# Side-chain changes in a minibinder against a Bacillus endonuclease

The target was a DNA/RNA non-specific endonuclease from Bacillus, possibly a single domain of the protein.

Target sequence: ESGGVKGTGETSNAVDDVVKDGSHFSDEFKLKPNVKYETNGYLYQKDELGRIERAFGELTLERGERNSKHQLAAGEEDRVKAPSTQGDHGGHLIGTQFNGSPLIDNIVAMNGNVNVSAYKKLESAWTKALRREKEVFVDIRPRYSGTSIRPDSFAISYKINGIEKVKILKNVYGG

Starting binder sequence: QETLEEKLARMLKLFNEMLRLNGQLREAAGAGDEERKKEIMAQIQRVNEEFVRVWEEVVEEME

All structures and binding outcomes described here were computational predictions, and none was measured.

## 1. E56S

In the starting design, which served as the first baseline, E56 in the binder's second helix lay against target R143 and formed a salt bridge with it. Changing it to serine was predicted to be harmful. The candidate could not be placed reliably on the target. Serine is short and uncharged, so loss of the charge pairing was a plausible cause, and E56 was kept.

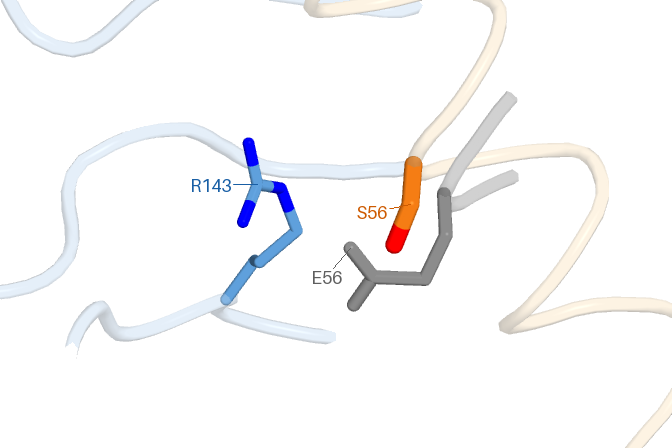
E56S beside target R143, with the old side chain in gray, the new one in orange and target residues in blue. In every panel, a dashed line is a polar contact in that particular model; the discussion ignores those that don't recur across predictions.

## 2. M11L

M11, in the binder's first helix, rested on the hydrophobic strand residues V166 and I168 of the target. With leucine there, the candidate came out far behind in the prediction and had no dependable binding arrangement. Both side chains are nonpolar, which suggested that the patch needed the reach or flexibility of unbranched methionine.

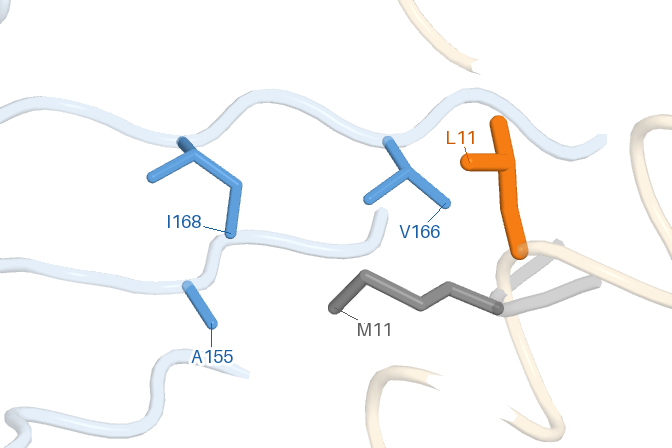
M11L with target A155, V166 and I168.

## 3. L12E and N48H

This candidate changed L12, which lay along target E164, K165 and V166, and N48, which hydrogen-bonded to target R141 from the second helix. Together the changes were predicted to weaken binding greatly, leaving the binder's position uncertain. Glutamate may have been repelled by E164, or histidine may have fitted poorly beside R141, but the two effects could not be separated.

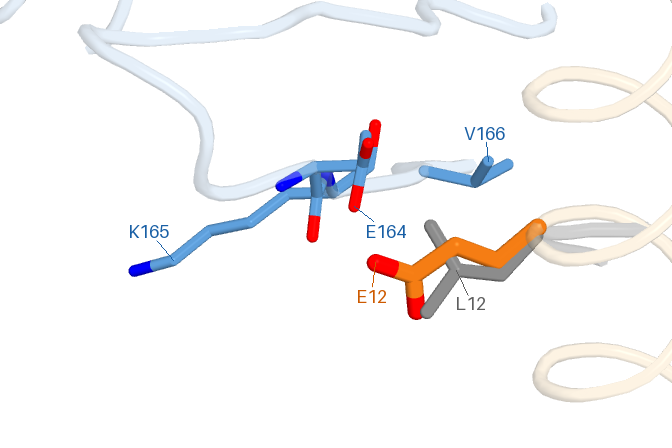
L12E, with the variant overlaid on the earlier design's pose, near target E164, K165 and V166.

## 4. M62I

Near the end of the second helix, M62 touched target I168 and K170 and made a backbone hydrogen bond with K170. Isoleucine came out behind in the prediction, without a trustworthy docked structure. It is shorter than methionine and branches close to the backbone, so it may have reached these residues less easily.

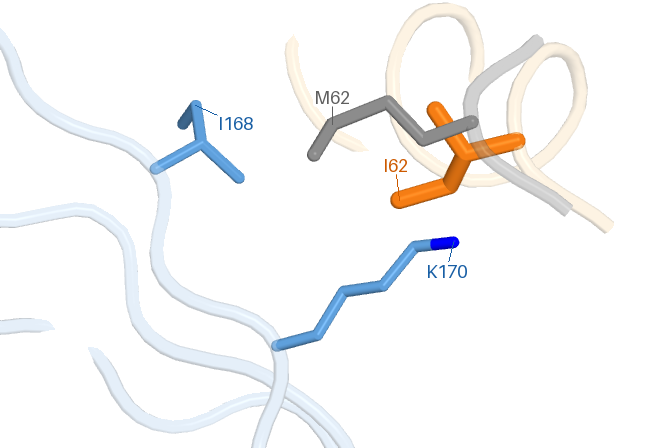
M62I beside target I168 and K170.

## 5. M62W

The same methionine, lying on target I168 and K170, was next replaced with tryptophan. The change was predicted to be very harmful, and no convincing complex emerged. Since both a branched side chain and a bulky ring fared worse, the site probably suited a slender, flexible one.

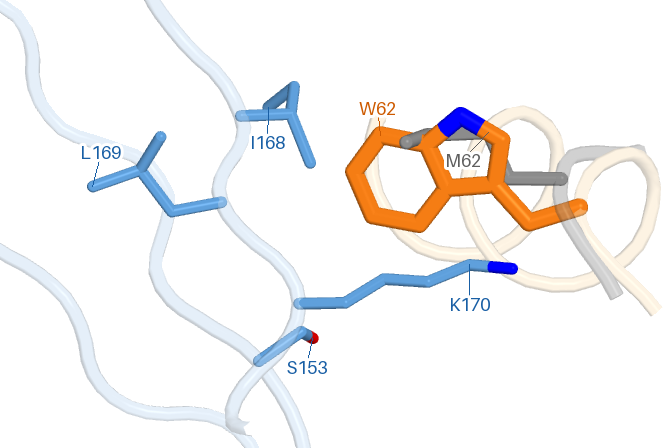
M62W, with the variant overlaid on the earlier design's pose, near target S153, I168, L169 and K170.

## 6. N48L and M62W

Here leucine replaced N48, the hydrogen-bond partner of target R141, while tryptophan again replaced M62 on target I168 and K170. The pair fell far behind the baseline in the prediction and gave no reliable placement. A leucine side chain cannot hydrogen-bond, but M62W had been very harmful alone, so little could be inferred about N48L.

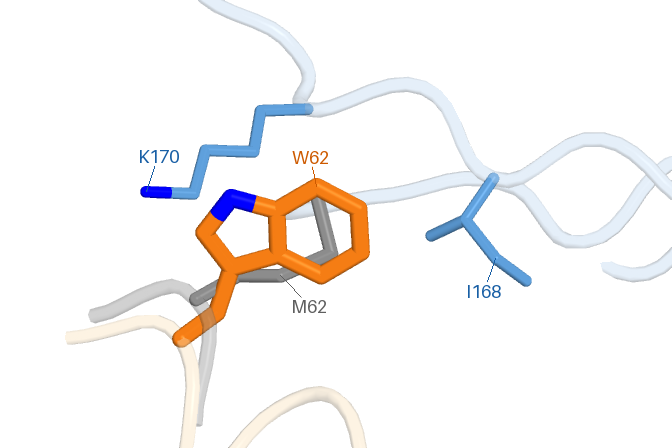
M62W, with the variant overlaid on the earlier design's pose, beside target I168 and K170.

## 7. K37W and W55Y

Both changes fell in the second helix. K37 formed a salt bridge with D16 in a target loop, and W55 spread across target R141, P142, R143, F154 and A155. Binding was predicted to weaken sharply, and the arrangement of the complex was unresolved. The candidate gave up a positive charge and shrank a broadly contacting ring, either of which could have been responsible.

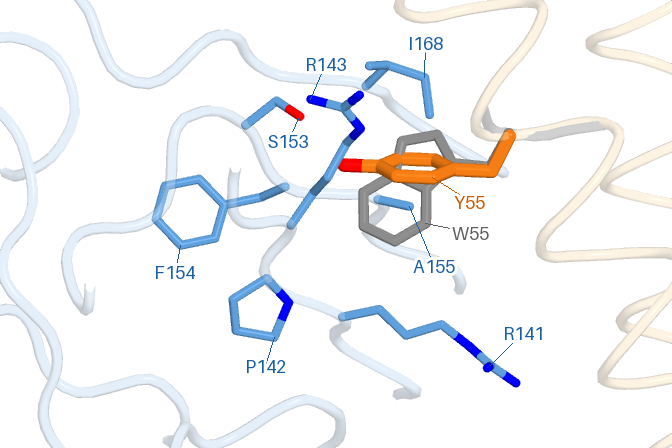
W55Y, with the variant overlaid on the earlier design's pose, among target R141, P142, R143, S153, F154, A155 and I168.

## 8. L12M and R26V

In the first helix, methionine replaced L12 along target E164, K165 and V166, and valine replaced R26, which touched target E10. The combination was predicted to be highly harmful, with no credible pose. Valine removed a positive charge near an acidic residue and is less suited to helices, but its effect was not isolated from that of methionine. The starting design remained the baseline.

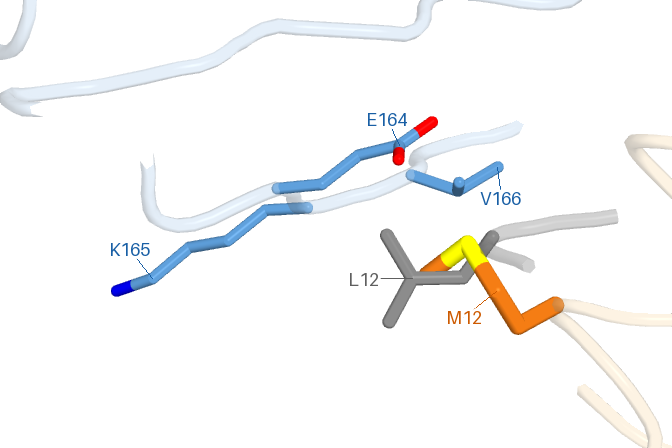
L12M alongside target E164, K165 and V166.

## 9. L12R

L12, on the target strand segment from E164 to V166, was changed to arginine alone. This candidate came out ahead in the prediction and became the baseline. R12 lay against target K165 and V166. Elsewhere, binder F51 gained contact with target A155, while binder E56 lost its salt bridge to target R143. Arginine's long stem may have preserved packing while its charge complemented nearby E164, although no salt bridge between them appeared.

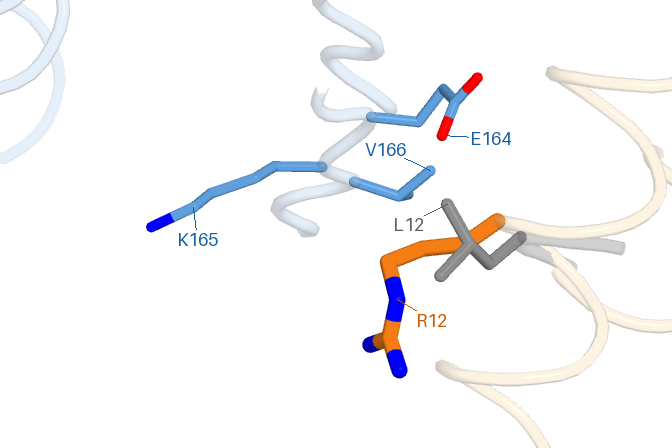
L12R alongside target E164, K165 and V166.

## 10. N22E and F51Y

In the new baseline, N22 in the first helix had no consistent partner on the target, and F51 in the second lay on target R141 and A155. Changing them to glutamate and tyrosine was predicted to strengthen binding, and both changes were carried forward.

Y51 stayed on R141 and hydrogen-bonded to target S157, while E22 touched target F56. Binder L19 also reached F56, and binder N16 gained hydrogen bonds to target K159 and E164, although binder W55 lost a contact with target I168. The tyrosine hydroxyl offered a plausible benefit, adding a polar bond while retaining the ring, but neither change could be credited alone.

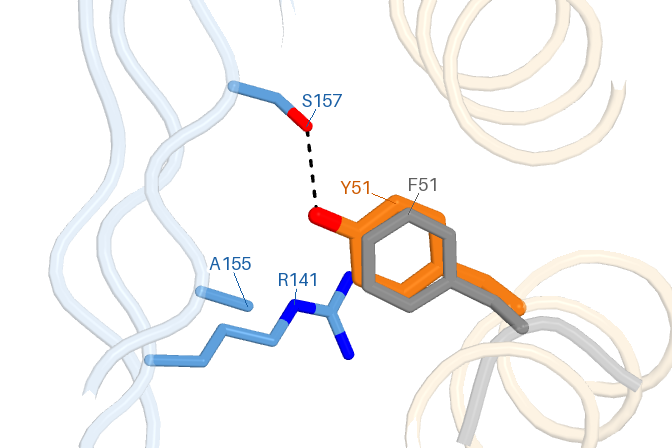
F51Y with target R141, A155 and S157.

## 11. R12Q

R12, which in this baseline touched target E164 as well as K165 and V166, was changed to glutamine. The candidate finished far behind in the prediction and lacked a well-defined position on the target. Glutamine is polar but shorter and neutral, so polarity alone seemed unable to substitute for arginine.

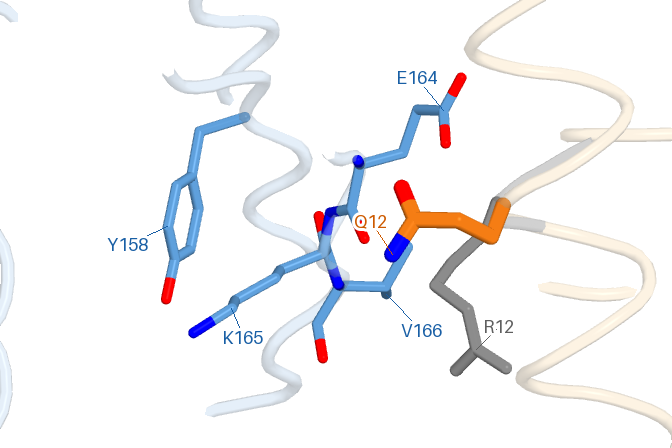
R12Q, with the variant overlaid on the earlier design's pose, near target Y158, E164, K165 and V166.

## 12. W55N

Binder W55 covered target R141, P142, R143 and A155 before it was changed to asparagine. A large weakening of binding was predicted, and the binder could not be docked with any certainty. A small amide probably could not replace the broad indole ring, which can lie against both nonpolar groups and arginine side chains.

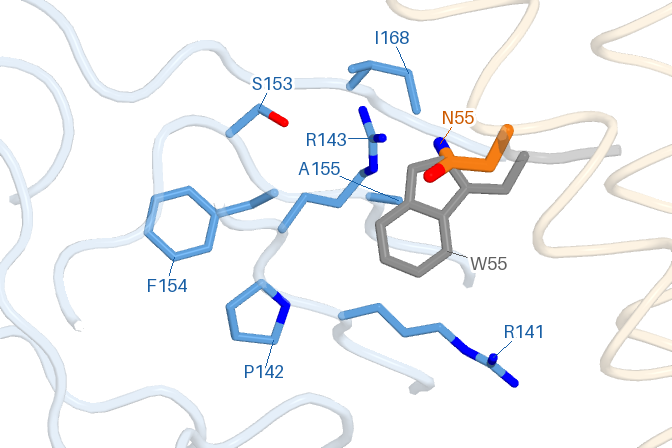
W55N among target R141, P142, R143, S153, F154, A155 and I168.

## 13. R12I

Isoleucine was tried in place of R12 on target E164, K165 and V166. The change was predicted to be harmful and was not kept. I12 touched the same residues, but binder N16 lost its hydrogen bond to target K159, and binder L19 left target F56 and K159. In the second helix, W55 gained a hydrogen bond to target S153, and both W55 and V58 settled against target I168. These gains apparently did not offset the loss of arginine and the looser first helix.

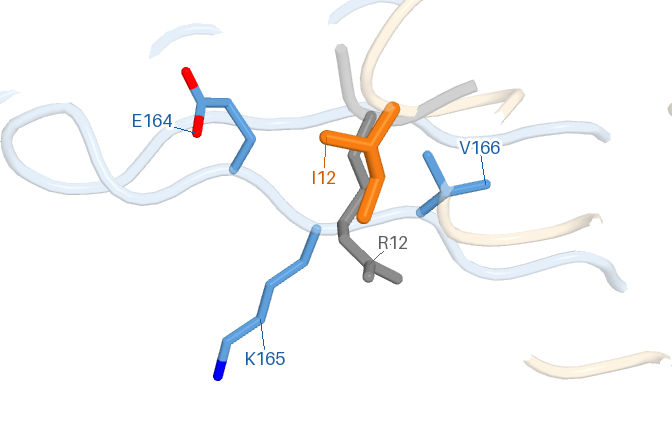
R12I alongside target E164, K165 and V166.

## 14. V58P

V58, late in the second helix, only grazed target I168. Proline at this position came out behind in the prediction. P58 had no persistent target contact, and nearby V59 and M62 lost their contacts with target R143 and I168, respectively. Binder N16 also lost its hydrogen bond to target E164, though binder L8 gained packing against target V166 and I168. Proline lacks the backbone NH that a helix needs and probably disturbed the end of this one.

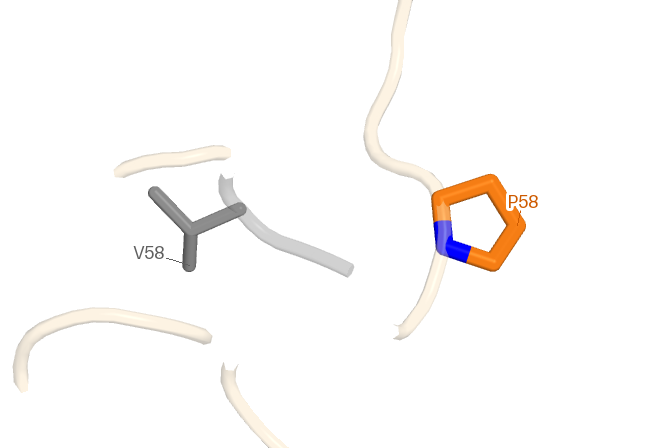
V58P, with the old binder overlaid on the new pose and no target residue close enough to be drawn.

## 15. L8Y

Early in the first helix, L8 made only marginal contact with target V166 and I168. Tyrosine was predicted to be helpful, and this candidate became the baseline.

Y8 lay across target V166, K167 and I168 and hydrogen-bonded to the backbone of I168. Binder Y51 gained contact with target A155, and binder W55 engaged target I168 and hydrogen-bonded to S153. Binder L19 and E22 left target F56, and binder V59 left target R143. The longer aromatic side chain probably filled space that leucine had left open while bringing a hydroxyl within reach of the strand backbone.

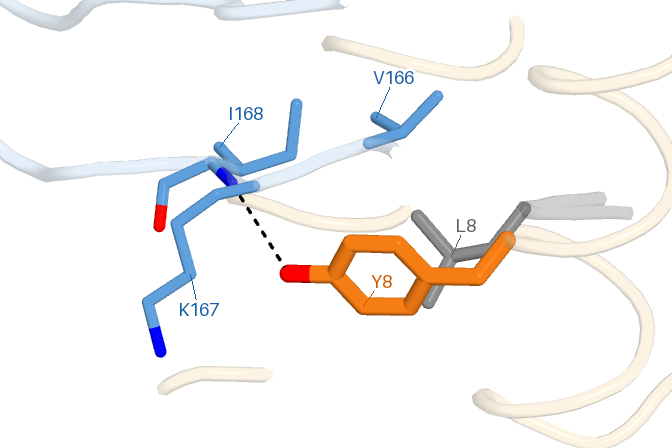
L8Y against target V166, K167 and I168.

## 16. R12M

With Y8 in place, R12 still lay along target E164, K165 and V166 and was changed to methionine. This was predicted to weaken binding substantially, so arginine was retained. M12 touched the same residues, and the contacts therefore did not explain the result. A long, flexible side chain seemed insufficient without arginine's charged tip.

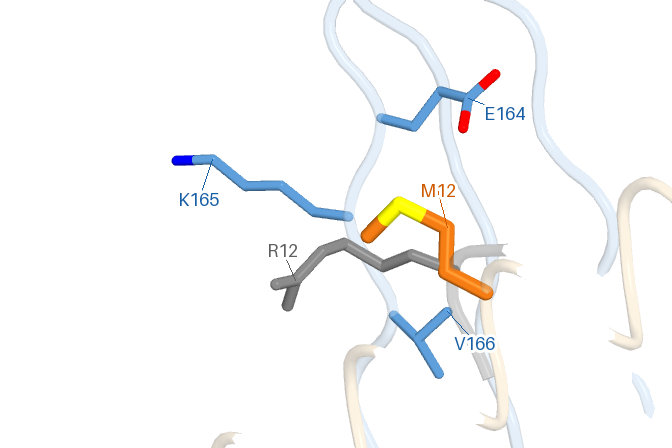
R12M alongside target E164, K165 and V166.

## 17. Y8I

Isoleucine replaced Y8, which spanned target V166, K167 and I168 and bonded to the I168 backbone. The prediction put this candidate far behind the baseline. I8 reached only V166. Binder E22 lost a salt bridge with target R54, Y51 lost contact with target A155, and W55 lost its hydrogen bond to target S153. The return of binder L19 and E22 to target F56, and of V59 to target R143, did not compensate. As with leucine, a shorter aliphatic side chain seemed unable to match tyrosine's reach and hydrogen bonding.

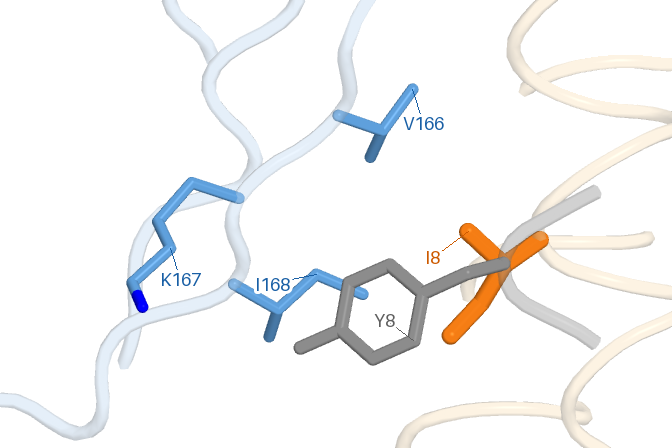
Y8I beside target V166, K167 and I168.

## 18. W55D

Binder W55 now contacted target R141, P142, R143, F154, A155 and I168 and hydrogen-bonded to S153. Changing it to aspartate was predicted to be severely harmful. The binder adopted a different pose, in which D55 formed a salt bridge with target K167. Together with the asparagine result, this suggested that the site depended on a large ring, and that a negative charge was no substitute despite the neighboring arginines.

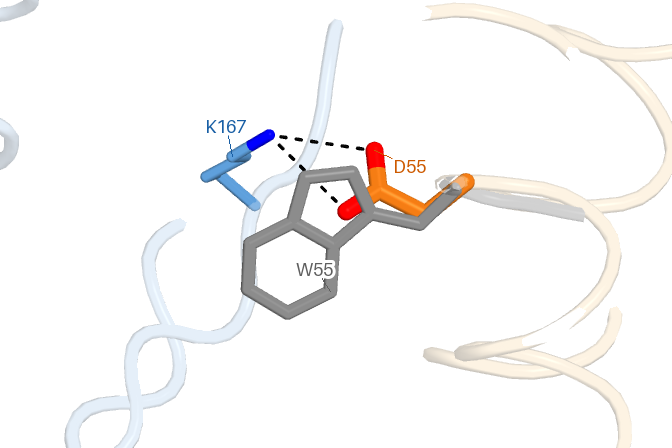
W55D, with the old binder overlaid on the new pose, beside target K167.

## 19. R12T

Threonine replaced R12 along target E164, K165 and V166. The candidate came out behind in the prediction, and the baseline stood. The pose shifted, with T12 touching only E164, while binder F15 lost contact with target K159 and binder N16 lost its hydrogen bond to that lysine. Short, neutral threonine probably supplied neither arginine's reach along the strand nor its charge.

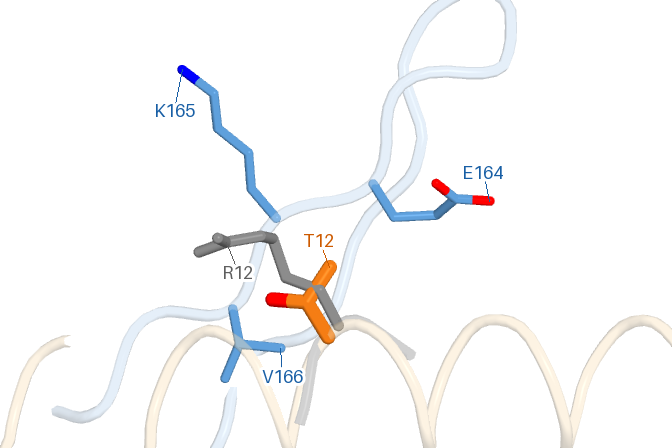
R12T alongside target E164, K165 and V166.

## Final design and target preferences

The best design was candidate 15, which carried L8Y, L12R, N22E and F51Y. It came out far ahead of the starting design in the prediction, with a confidently modelled interface.

Final binder sequence: QETLEEKYARMRKLFNEMLRLEGQLREAAGAGDEERKKEIMAQIQRVNEEYVRVWEEVVEEME

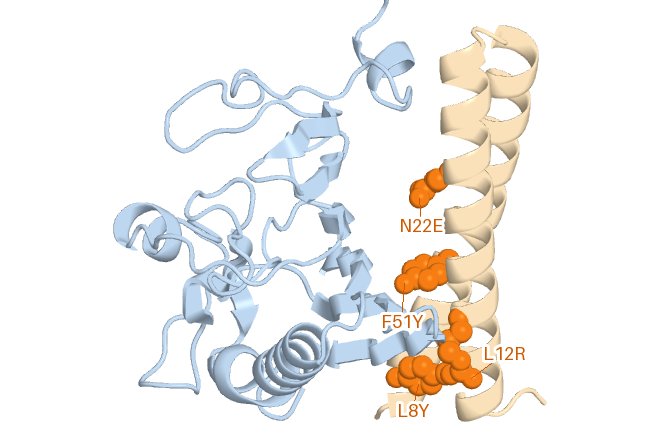
The whole final complex, with the target in pale blue, the binder in pale orange and side chains that differ from the start as orange spheres.

The predictions favored two helices laid across the target's strands, with nonpolar packing supported by hydrogen bonds. In the first helix, they favored tyrosine at position 8, able to reach the target's I168 backbone, and flexible methionine at 11 on target V166 and I168. At position 12, arginine outperformed every alternative tried, possibly because it combined length with positive charge near target E164. Binder F15 and L19 covered target F137 and K159, and N16 hydrogen-bonded to K159, but these positions were never varied.

In the second helix, the predictions favored tryptophan at 55 across target R141 to R143, F154 and A155, glutamate at 56 beside target R143, and methionine at 62 on target I168 and K170. Binder Y51, bonded to target S157, and E22 in the first helix, paired with target R54, were favored only as a pair. N48 kept its hydrogen bond to target R141 but was never changed alone.

The predictions disfavored small polar residues at 55 and 56, proline at 58, isoleucine at 8, and neutral replacements for R12. They also disfavored exchanging methionine for leucine at 11, or for isoleucine or tryptophan at 62, where side-chain shape appeared to matter as well as hydrophobicity.